Recognition of a Paracoccaceae host attachment protein by a nanobody

A tryptophan beside a proline-rich loop was the most distinctive residue of this site on the target, a host attachment protein from Paracoccaceae. The helices nearby offered aliphatic surface interspersed with arginines.

Target sequence: MSGLFRGTWIVVACPDGAMILENAGCMRNPDLRLIDRMDAPDTPRPEGWATLPEVTDRSRLATTALAAQLVGRLAREAARGRAERLVLAAPTPLLDAIRARLDEELRARVVLALPKTLTRQPLGKIVTEVNAALGQAA

Starting nanobody sequence: EVQLVESGGGLVQPGRSLTLSCAASGFTFSDSVLGWYRQAPGKQRELVAAIFEGRASPADSVKGRFTISRDNAKNSIYLQMNSLRPEDTALYYCAAIELAEIVREYWGQGTQVTVSS

The predicted pose of the binder on its target:
């Protein structure tokens, strides 16, 4: 059954950070509320790392750290009986990093993985994009 | 407790080879940037090689001679050093940046490599 049911969590992320939203409304009248906002963690810059950019690209390091942070937060919320249905929206590299770190239980809760950057969009646009994608995935 | 323990250093003649090992514990090894640094007496510490996921690169000064590798099953980092020169004489450290929920930096105590006739 597809749809933006009450209690569905939507994670929108980009390399700079993420928002975790919950639909507190119903499927026909969604009401997205902010659960949390995360900035990408600072990564250390040990001396000499700039000389090896193919290994130490800051965007790649930040992507890995943010994915670990998001999955850790989602795992804790799932253990509390929340986040039973998850929508993930992020650019492909970050989306892949998040999905690679989900355990089997969390992976089963993901109802949509959308390779789009929605972090700067109004909540109404996020609802529209998610609903369109859920309708196509059904 | 986090530990990074280097081994494999020693005294060798120029042109010979050594393999350094670093055993890691107490942190998320697979989600870490791993590297080898060295510091010669009176000089600043320099990056020798780094590895993250499937991408490894030696520094220009040792390119073609040194190779970094990792074994996630053993939580170990290696530095294969070939064609050693006297200027490679230094204290070699392994280092890790854990890219977990909290980003942390860890350093080993170092293993001495001395290249001399």
């Amino acid at each position: 059954m597809s749809g933006l049911f009450r209690g569905t969590w939507i994670v929108v992320a980009c390399p700079d950070g993420a928002m975790i939203l919950e639909n507190a409304g119903c499927m026909r009248n969604p009401d997205l509320r902010l659960i949390d906002r995360m900035d990408a963690p600072d990564t250390p810059r040990p001396e000499g790392w700039a000389t090896l950019p193919e290994v130490t690209d800051r965007s790649r390091l930040a992507t890995t750290a943010l994915a670990a942070q998001l999955v850790g937060r989602l795992a804790r919320e799932a253990a509390r009986g929340r986040a039973e249905r998850l929508v993930l929206a992020a650019p492909t590299p970050l989306l892949d990093a998040i999905r690679a770190r989900l355990d089997e239980e969390l992976r089963a809760r993901v109802v949509l993985a959308l390779p789009k950057t929605l972090t700067r969009q109004p909540l109404g646009k996020i609802v529209t994009e998610v609903n369109a994608a859920l309708g196509q995935a059904a | 407790e986090v530990q990074l323990v280097e081994s494999g250093g020693g005294l060798v003649q120029p042109g010979r080879s050594l393999t350094l090992s670093c055993a890691a514990s107490g942190f998320t090894f697979s989600d870490s940037v791993l590297g080898w640094y060295r510091q010669a007496p009176g000089k600043q510490r320099e990056l020798v090689a780094a590895i993250f996921e499937g991408r490894a690169s030696p520094a220009d000064s040792v390119k073609g001679r040194f190779t970094i590798s990792r074994d996630n099953a053993k939580n170990s980092i290696y530095l294969q050093m070939n064609s050693l020169r006297p200027e490679d004489t230094a204290l070699y450290y392994c280092a890790a940046i854990e890219l977990a929920e909290i980003v942390r930096e860890y350093w080993g105590q170092g293993t001495q490599v001395t290249v001399s006739s």

Numbering ran sequentially along each chain, not by an antibody scheme. All structures and outcomes were computed, so statements about binding describe the quality of a predicted interface, untested by experiment.

In the starting model, the binder's Val33, Tyr37, Leu47 and Ile97 surrounded that tryptophan, target Trp49. Of the binder's three recognition loops, CDR1 reached target Arg101, CDR2 met target Arg60, and CDR3 stretched from target Pro44 to Arg76. A script made each mutant from the incumbent, the best design so far.

1. A first look at Asp31Glu, Leu99Tyr, Ala100Val and Glu101Asp predicted severe harm to binding. The mutant could not be placed reliably on the target, leaving its contacts unknown. Binder Leu99 had rested against target Leu61, Thr64 and Ala65, where tyrosine may have been too bulky, and shortening binder Glu101 may have strained its salt bridge to target Arg76.

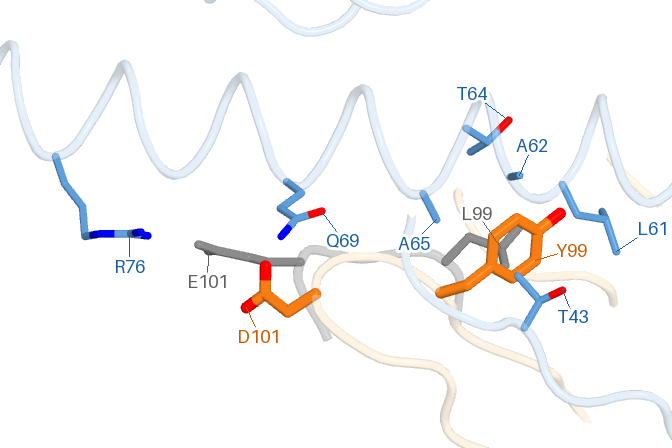
Leu99Tyr and Glu101Asp are laid onto the earlier pose, with old side chains gray, new ones orange and target residues, including Leu61, Thr64 and Arg76, blue. Throughout, dashed lines are the polar contacts of just the one model drawn; a bond that most other predictions lack is treated as absent in the text.

2. With Ile51Leu and Leu99Val, the predicted association deteriorated sharply, and no dependable complex emerged. Binder Ile51 had only grazed target Val55. Valine at 99 perhaps fell short of the helical surface that leucine had reached, although a disturbance of CDR2 by Leu51 could not be excluded.

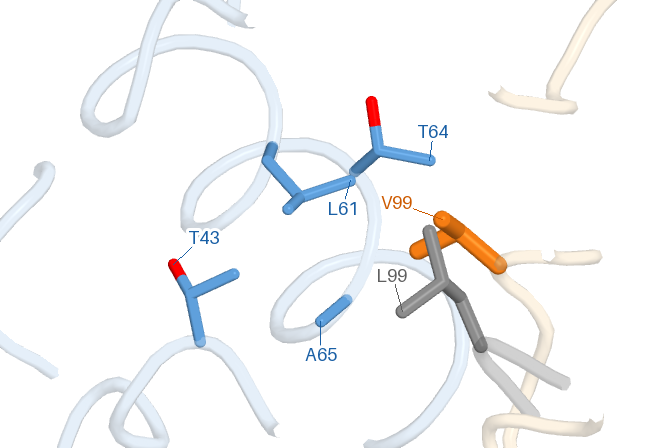
Leu99Val is shown with target Thr43, Leu61, Thr64 and Ala65.

3. In modelled binding, the mutant carrying Ala50Met, Phe52Arg, Ser57Val and Glu105Trp was greatly impaired. Its position on the target was uncertain. In CDR2, Phe52 had covered target Arg60, Leu61 and Thr64, so an arginine there risked charge repulsion. Valine also lacked the hydroxyl of binder Ser57, a residue that had hydrogen-bonded to target Glu54.

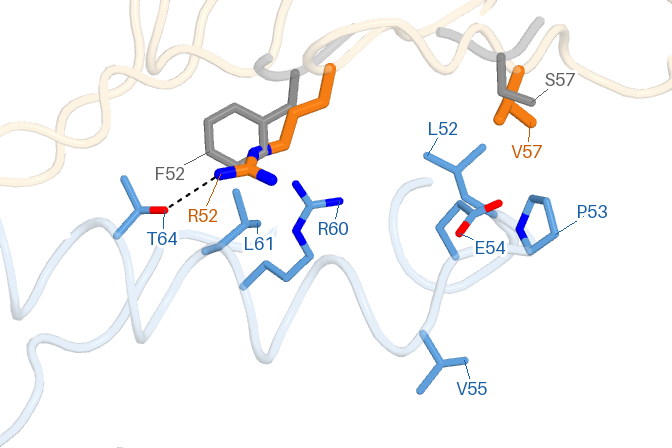
Phe52Arg and Ser57Val appear beside target Glu54, Arg60, Leu61 and Thr64.

4. Assessment of Asp31Arg, Ile51Val, Ile97Val and Glu105Arg predicted much weaker binding. With no trustworthy arrangement to inspect, only the old contacts offered clues. Binder Asp31 had paired with target Arg101, which would tend to repel an arginine, and trimming binder Ile97 may have loosened its fit against target Pro44, Pro46 and Trp49.

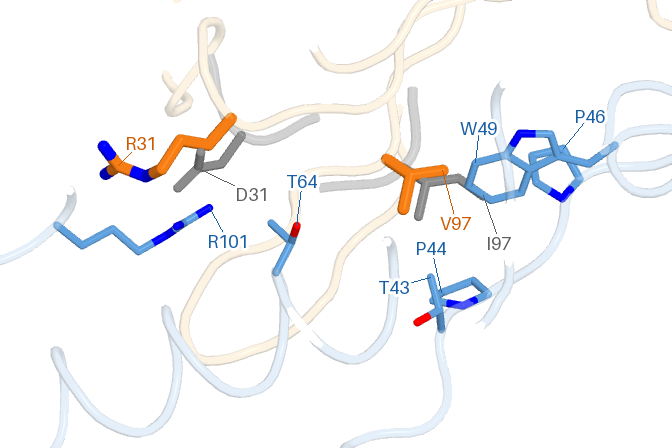
Ile97Val and Asp31Arg are drawn with target Pro44, Pro46, Trp49 and Arg101.

5. With Asp31Ala, the predicted association held about level, and the starting design remained the incumbent. The salt bridge from CDR1 to target Arg101 gave way to a glancing contact. That ion pair apparently contributed little, as often happens when charged groups must shed water to meet.

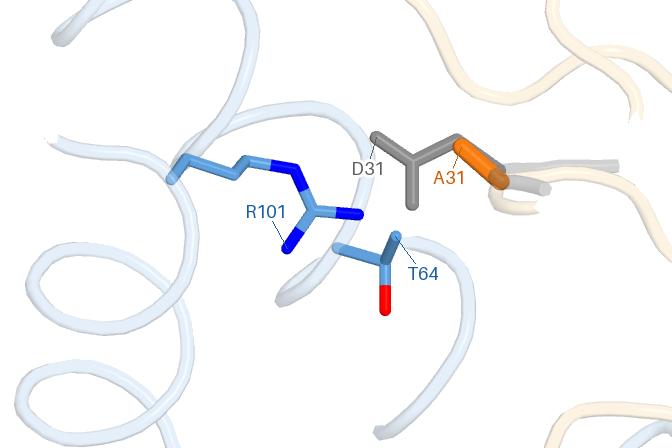
Asp31Ala is shown near target Thr64 and Arg101.

6. As to binding, the mutant with Val33Leu, Glu53Val, Ile97His and Leu99Trp was predicted to be impaired. Binder Val53 could not keep the salt bridge to target Arg60, and His97 retained target Pro46 but left Pro44 and Trp49. Binder Leu33 shifted from target Leu61 to Pro46, and Trp99 from target Thor64 to Pro44. A new salt bridge between binder Arg45 and target Glu47 evidently did not repay the losses.

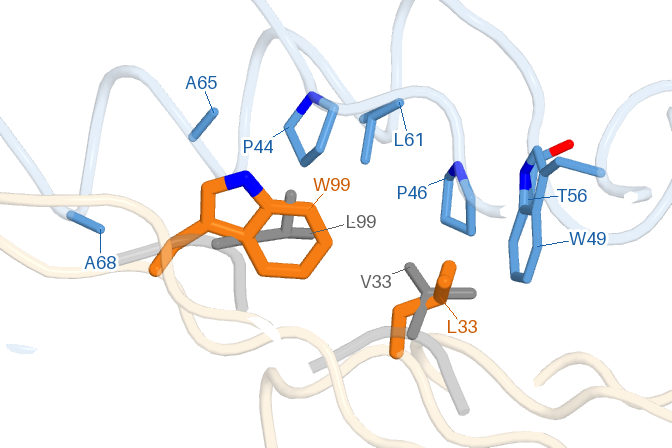
Leu99Trp and Val33Leu appear among target Pro44, Pro46, Trp49, Leu61 and Ala65.

7. A look at Asp31Phe, Val33Ala, Ala100Glu and Val103Pro predicted better binding, and this mutant became the incumbent. Binder Glu100 formed a salt bridge with target Arg101, while Phe31 lay against the same arginine, whose flat charged group suits both acids and aromatic rings. Binder Ala33 kept target Trp49 but released Leu61, and Pro103 kept target Thr43 and Pro44, possibly stiffening CDR3. Hydrogen bonds appeared from binder Glu53 to target Thr64, and from the backbones of binder Leu99 and Glu101 to target Arg101 and Gln69, respectively. No single change could take the credit.

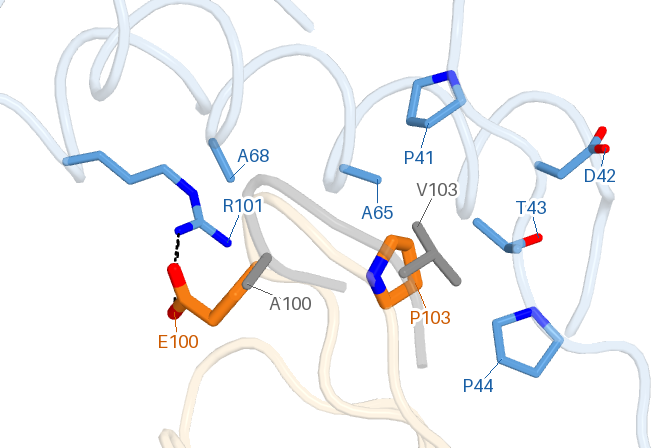
Val103Pro and Ala100Glu are shown with target Thr43, Pro44, Ala68 and Arg101.

8. With Phe31Glu and Ile97Pro, the computed association deteriorated greatly, and the binder found no convincing placement. Glutamate removed the ring that had lain on target Arg101. Proline, which lacks a backbone amide hydrogen, may have distorted the base of CDR3, where isoleucine had met target Pro44, Pro46 and Trp49.

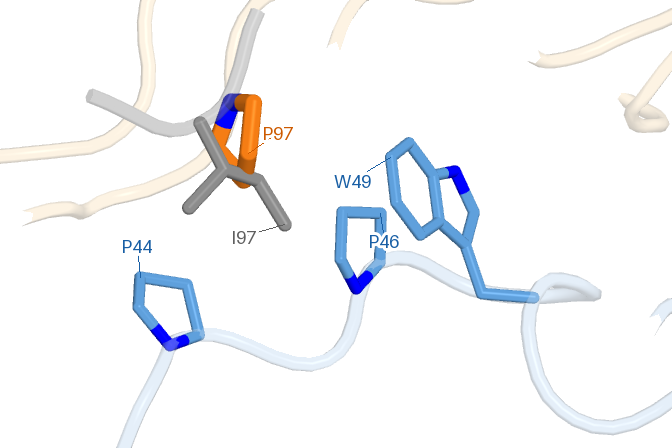
Ile97Pro is laid onto the earlier pose beside target Pro44, Pro46 and Trp49.

9. In predicted binding, the mutant with Ser57Gly and Pro58Tyr was improved, and both changes were carried forward. The contacts did not explain the gain. Binder Gly57 gave up the hydrogen bond to target Glu54, and Tyr58, like the proline before it, only brushed target Leu52. A more relaxed CDR2 backbone was one possibility.

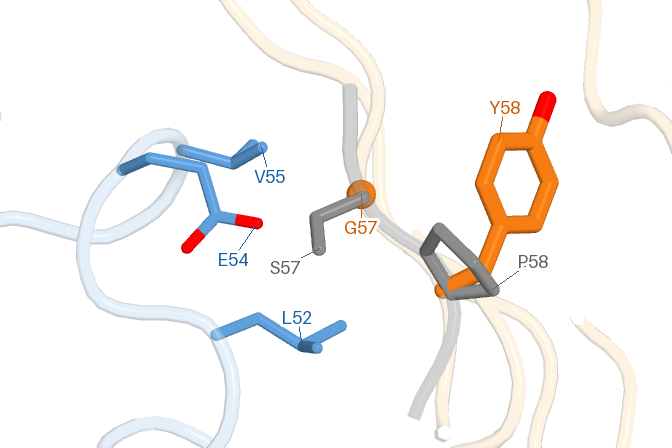
Ser57Gly and Pro58Tyr are drawn with target Leu52, Glu54 and Val55.

10. Evaluation of Leu34Phe, Tyr58Thr, Leu99Arg and Glu100Asp predicted a large loss of binding. Binder positions 34 and 58 stayed marginal, but Arg99 lost target Leu61, a poor partner for a charged group, and the shorter Asp100 no longer bridged to target Arg101. Binder Ile97 also came away from target Pro44 and Trp49, suggesting that the disturbance spread along CDR3.

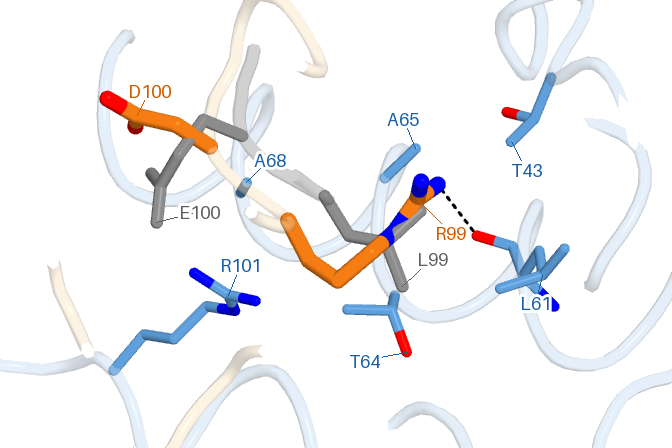
Leu99Arg and Glu100Asp appear with target Leu61, Thr64, Ala68 and Arg101.

11. With Gly54Glu, the modelled association stayed much the same, and the change was not kept. Neither residue at this CDR2 position made lasting contact with the target, so the added carboxylate probably remained in water.

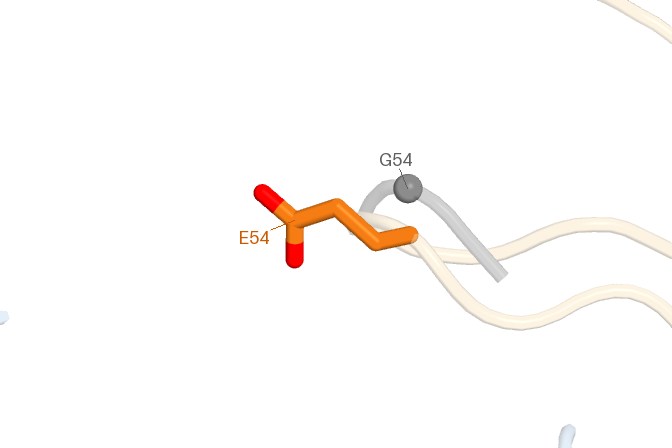
Gly54Glu is shown with no target residue close enough to be drawn.

12. In computed binding, the mutant with Phe31Ser, Gly57Ser, Glu100Ala and Pro103Val was severely impaired. Target Arg101 lost its aromatic neighbor, its salt bridge and its hydrogen bond to the backbone of binder Leu99. Binder Pro103 had by then spanned target Pro41, Thr43 and Pro44, whereas valine held only Pro44. Binder Ser57 regained its hydrogen bond to target Glu54, apparently too little to compensate.

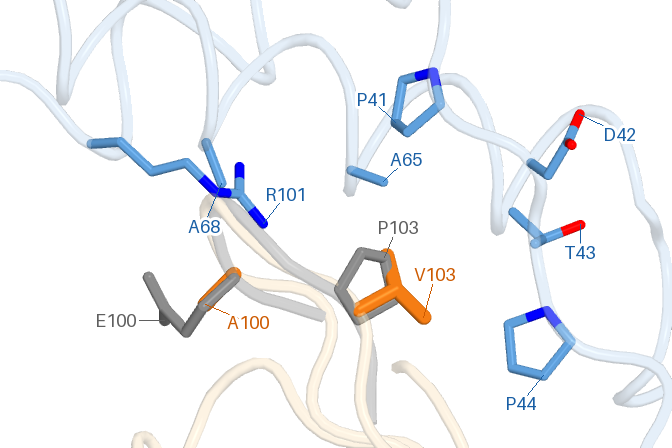
Pro103Val and Glu100Ala are drawn with target Pro41, Thr43, Pro44 and Arg101.

13. A check on Glu53Asn and Glu101Pro predicted far poorer binding. No reliable complex was obtained. The changes removed the binder charges that had paired with target Arg60 and Arg76, and proline may also have disrupted the backbone hydrogen bond to target Gln69. Their separate costs remained unknown.

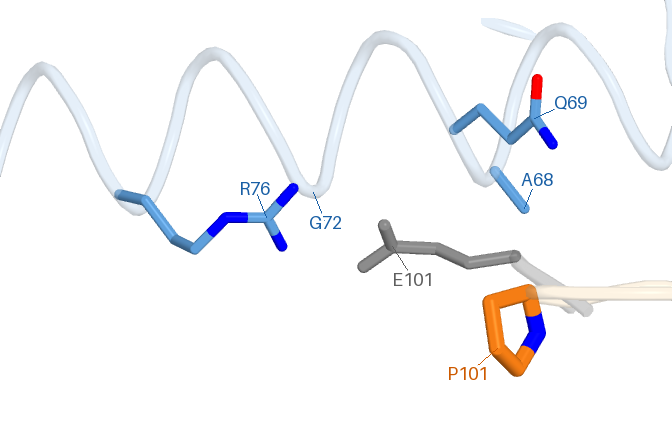
Glu101Pro is laid onto the earlier pose near target Ala68, Gln69, Gly72 and Arg76.

14. With Ala59Leu, the association was predicted to hold, and the incumbent stayed. Leucine at this CDR2 position merely skimmed target Leu52, as alanine had, so the extra hydrophobic surface presumably went unburied.

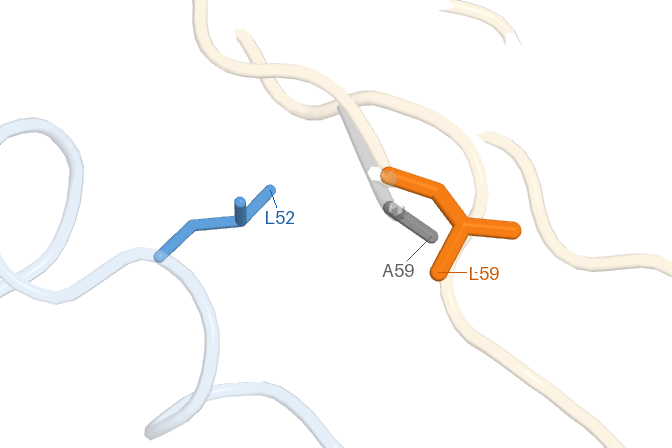
Ala59Leu appears beside target Leu52.

15. As to binding, the Pro103Val mutant was predicted to be impaired. Valine kept target Thr43 but lost Pro41 and Pro44, and binder Ile97 and Glu105 also parted from target Pro44. Gains elsewhere, including a hydrogen bond from binder Tyr37 to target Trp49, did not offset this. The reversal isolated the value of Pro103, whose ring probably held CDR3 in a shape matching the target loop.

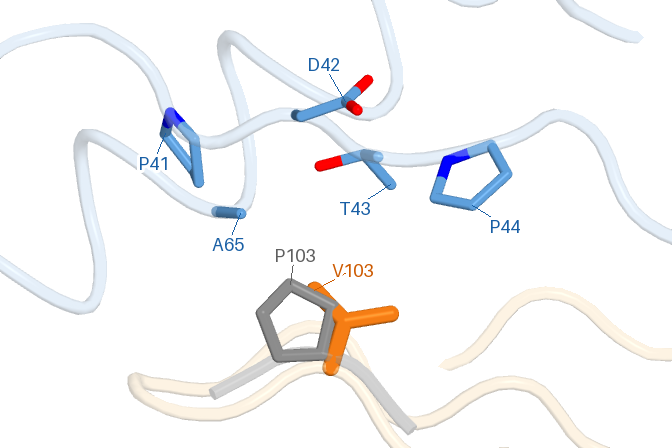
Pro103Val is shown with target Pro41, Asp42, Thr43 and Pro44.

16. Assessment of Phe31Glu, Glu53Asp, Ile97Leu and Glu100Gly predicted a steep fall in binding. Binder Asp53 still paired with target Arg60, and Glu31 took over the salt bridge to target Arg101 from position 100. However, binder Leu97 kept only target Pro46, and the CDR3 backbone lost its hydrogen bonds to target Arg101 and Gln69. Charge pairing alone seemed insufficient without a well-seated loop.

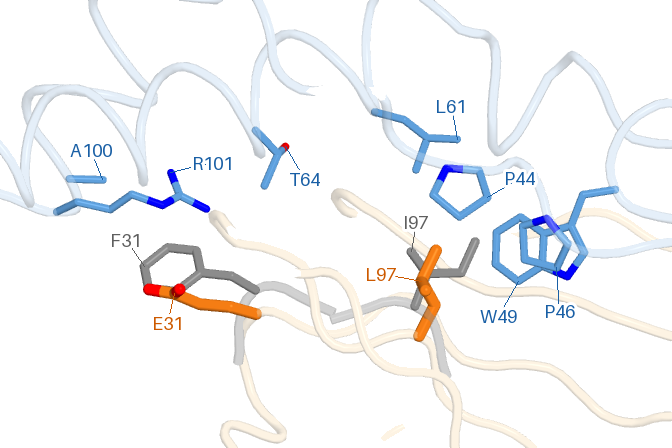
Ile97Leu and Phe31Glu appear with target Pro44, Pro46, Trp49, Ala100 and Arg101.

17. With Glu100Gly, the predicted association deteriorated. The salt bridge to target Arg101 vanished, as did the backbone hydrogen bond from binder Glu101 to target Gln69. Unlike the dispensable Asp31 of the starting binder, this acid appeared to anchor its loop, although the flexibility of glycine may have added to the loss.

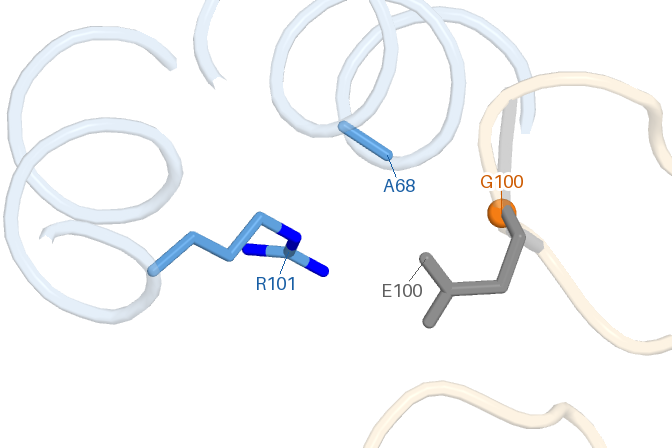
Glu100Gly is drawn with target Ala68 and Arg101.

18. In modelled binding, the Ser30Arg mutant was improved, and it became the incumbent. Serine at this CDR1 position had made no persistent contact, whereas arginine hydrogen-bonded to the backbone of target Ala100. Its long side chain probably reached a carbonyl beyond the range of serine, extending the interface.

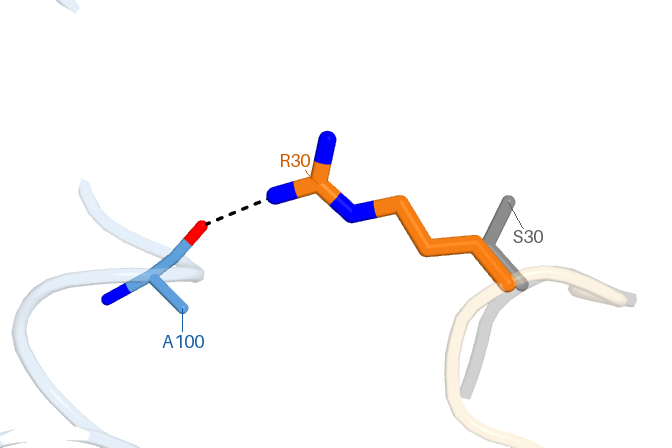
Ser30Arg is shown beside target Ala100.

The best design overall was mutant 18, which carried Ser30Arg, Asp31Phe, Val33Ala, Ser57Gly, Pro58Tyr, Ala100Glu and Val103Pro. Its interface was modelled with confidence, and its predicted binding was far better than that of the starting nanobody.

Final sequence: EVQLVESGGGLVQPGRSLTLSCAASGFTFRFSALGWYRQAPGKQRELVAAIFEGRAGYADSVKGRFTISRDNAKNSIYLQMNSLRPEDTALYYCAAIELEEIPREYWGQGTQVTVSS

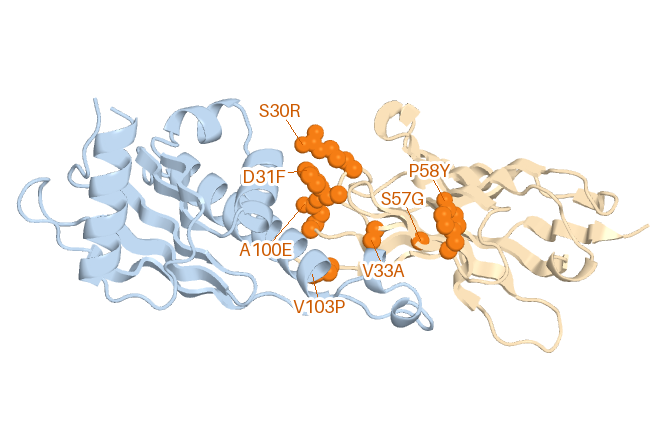
The whole final complex is shown with the target pale blue, the binder pale orange and the side chains that differ from the start as orange spheres.

The predictions favored a binder whose CDR3 fitted the target's proline-rich loop while also holding target Arg101. Single changes gave the firmest evidence: for proline at binder position 103, against target Pro41, Thr43 and Pro44; for glutamate at 100, paired with target Arg101; and for arginine at 30, reaching the backbone of target Ala100.

Grouped changes gave less certain support to isoleucine at binder position 97, against target Pro44, Pro46 and Trp49, and to leucine at 99 and phenylalanine at 52, over target Leu61 and Thr64. The same caution applied to glutamates at binder positions 53 and 101, facing target Arg60 and Arg76, to phenylalanine at 31, on target Arg101, and to the binder's Gly57 and Tyr58 as a pair. Binder Ala33 and the untested framework residues Tyr37 and Leu47 completed the enclosure of target Trp49.

Larger side chains at the binder's peripheral positions 54 and 59 brought no predicted benefit. The designs to avoid, on these predictions, were those that reshaped or charged the aliphatic residues at binder positions 97 and 99, gave up the proline at 103, or stripped the acids from 53, 100 and 101.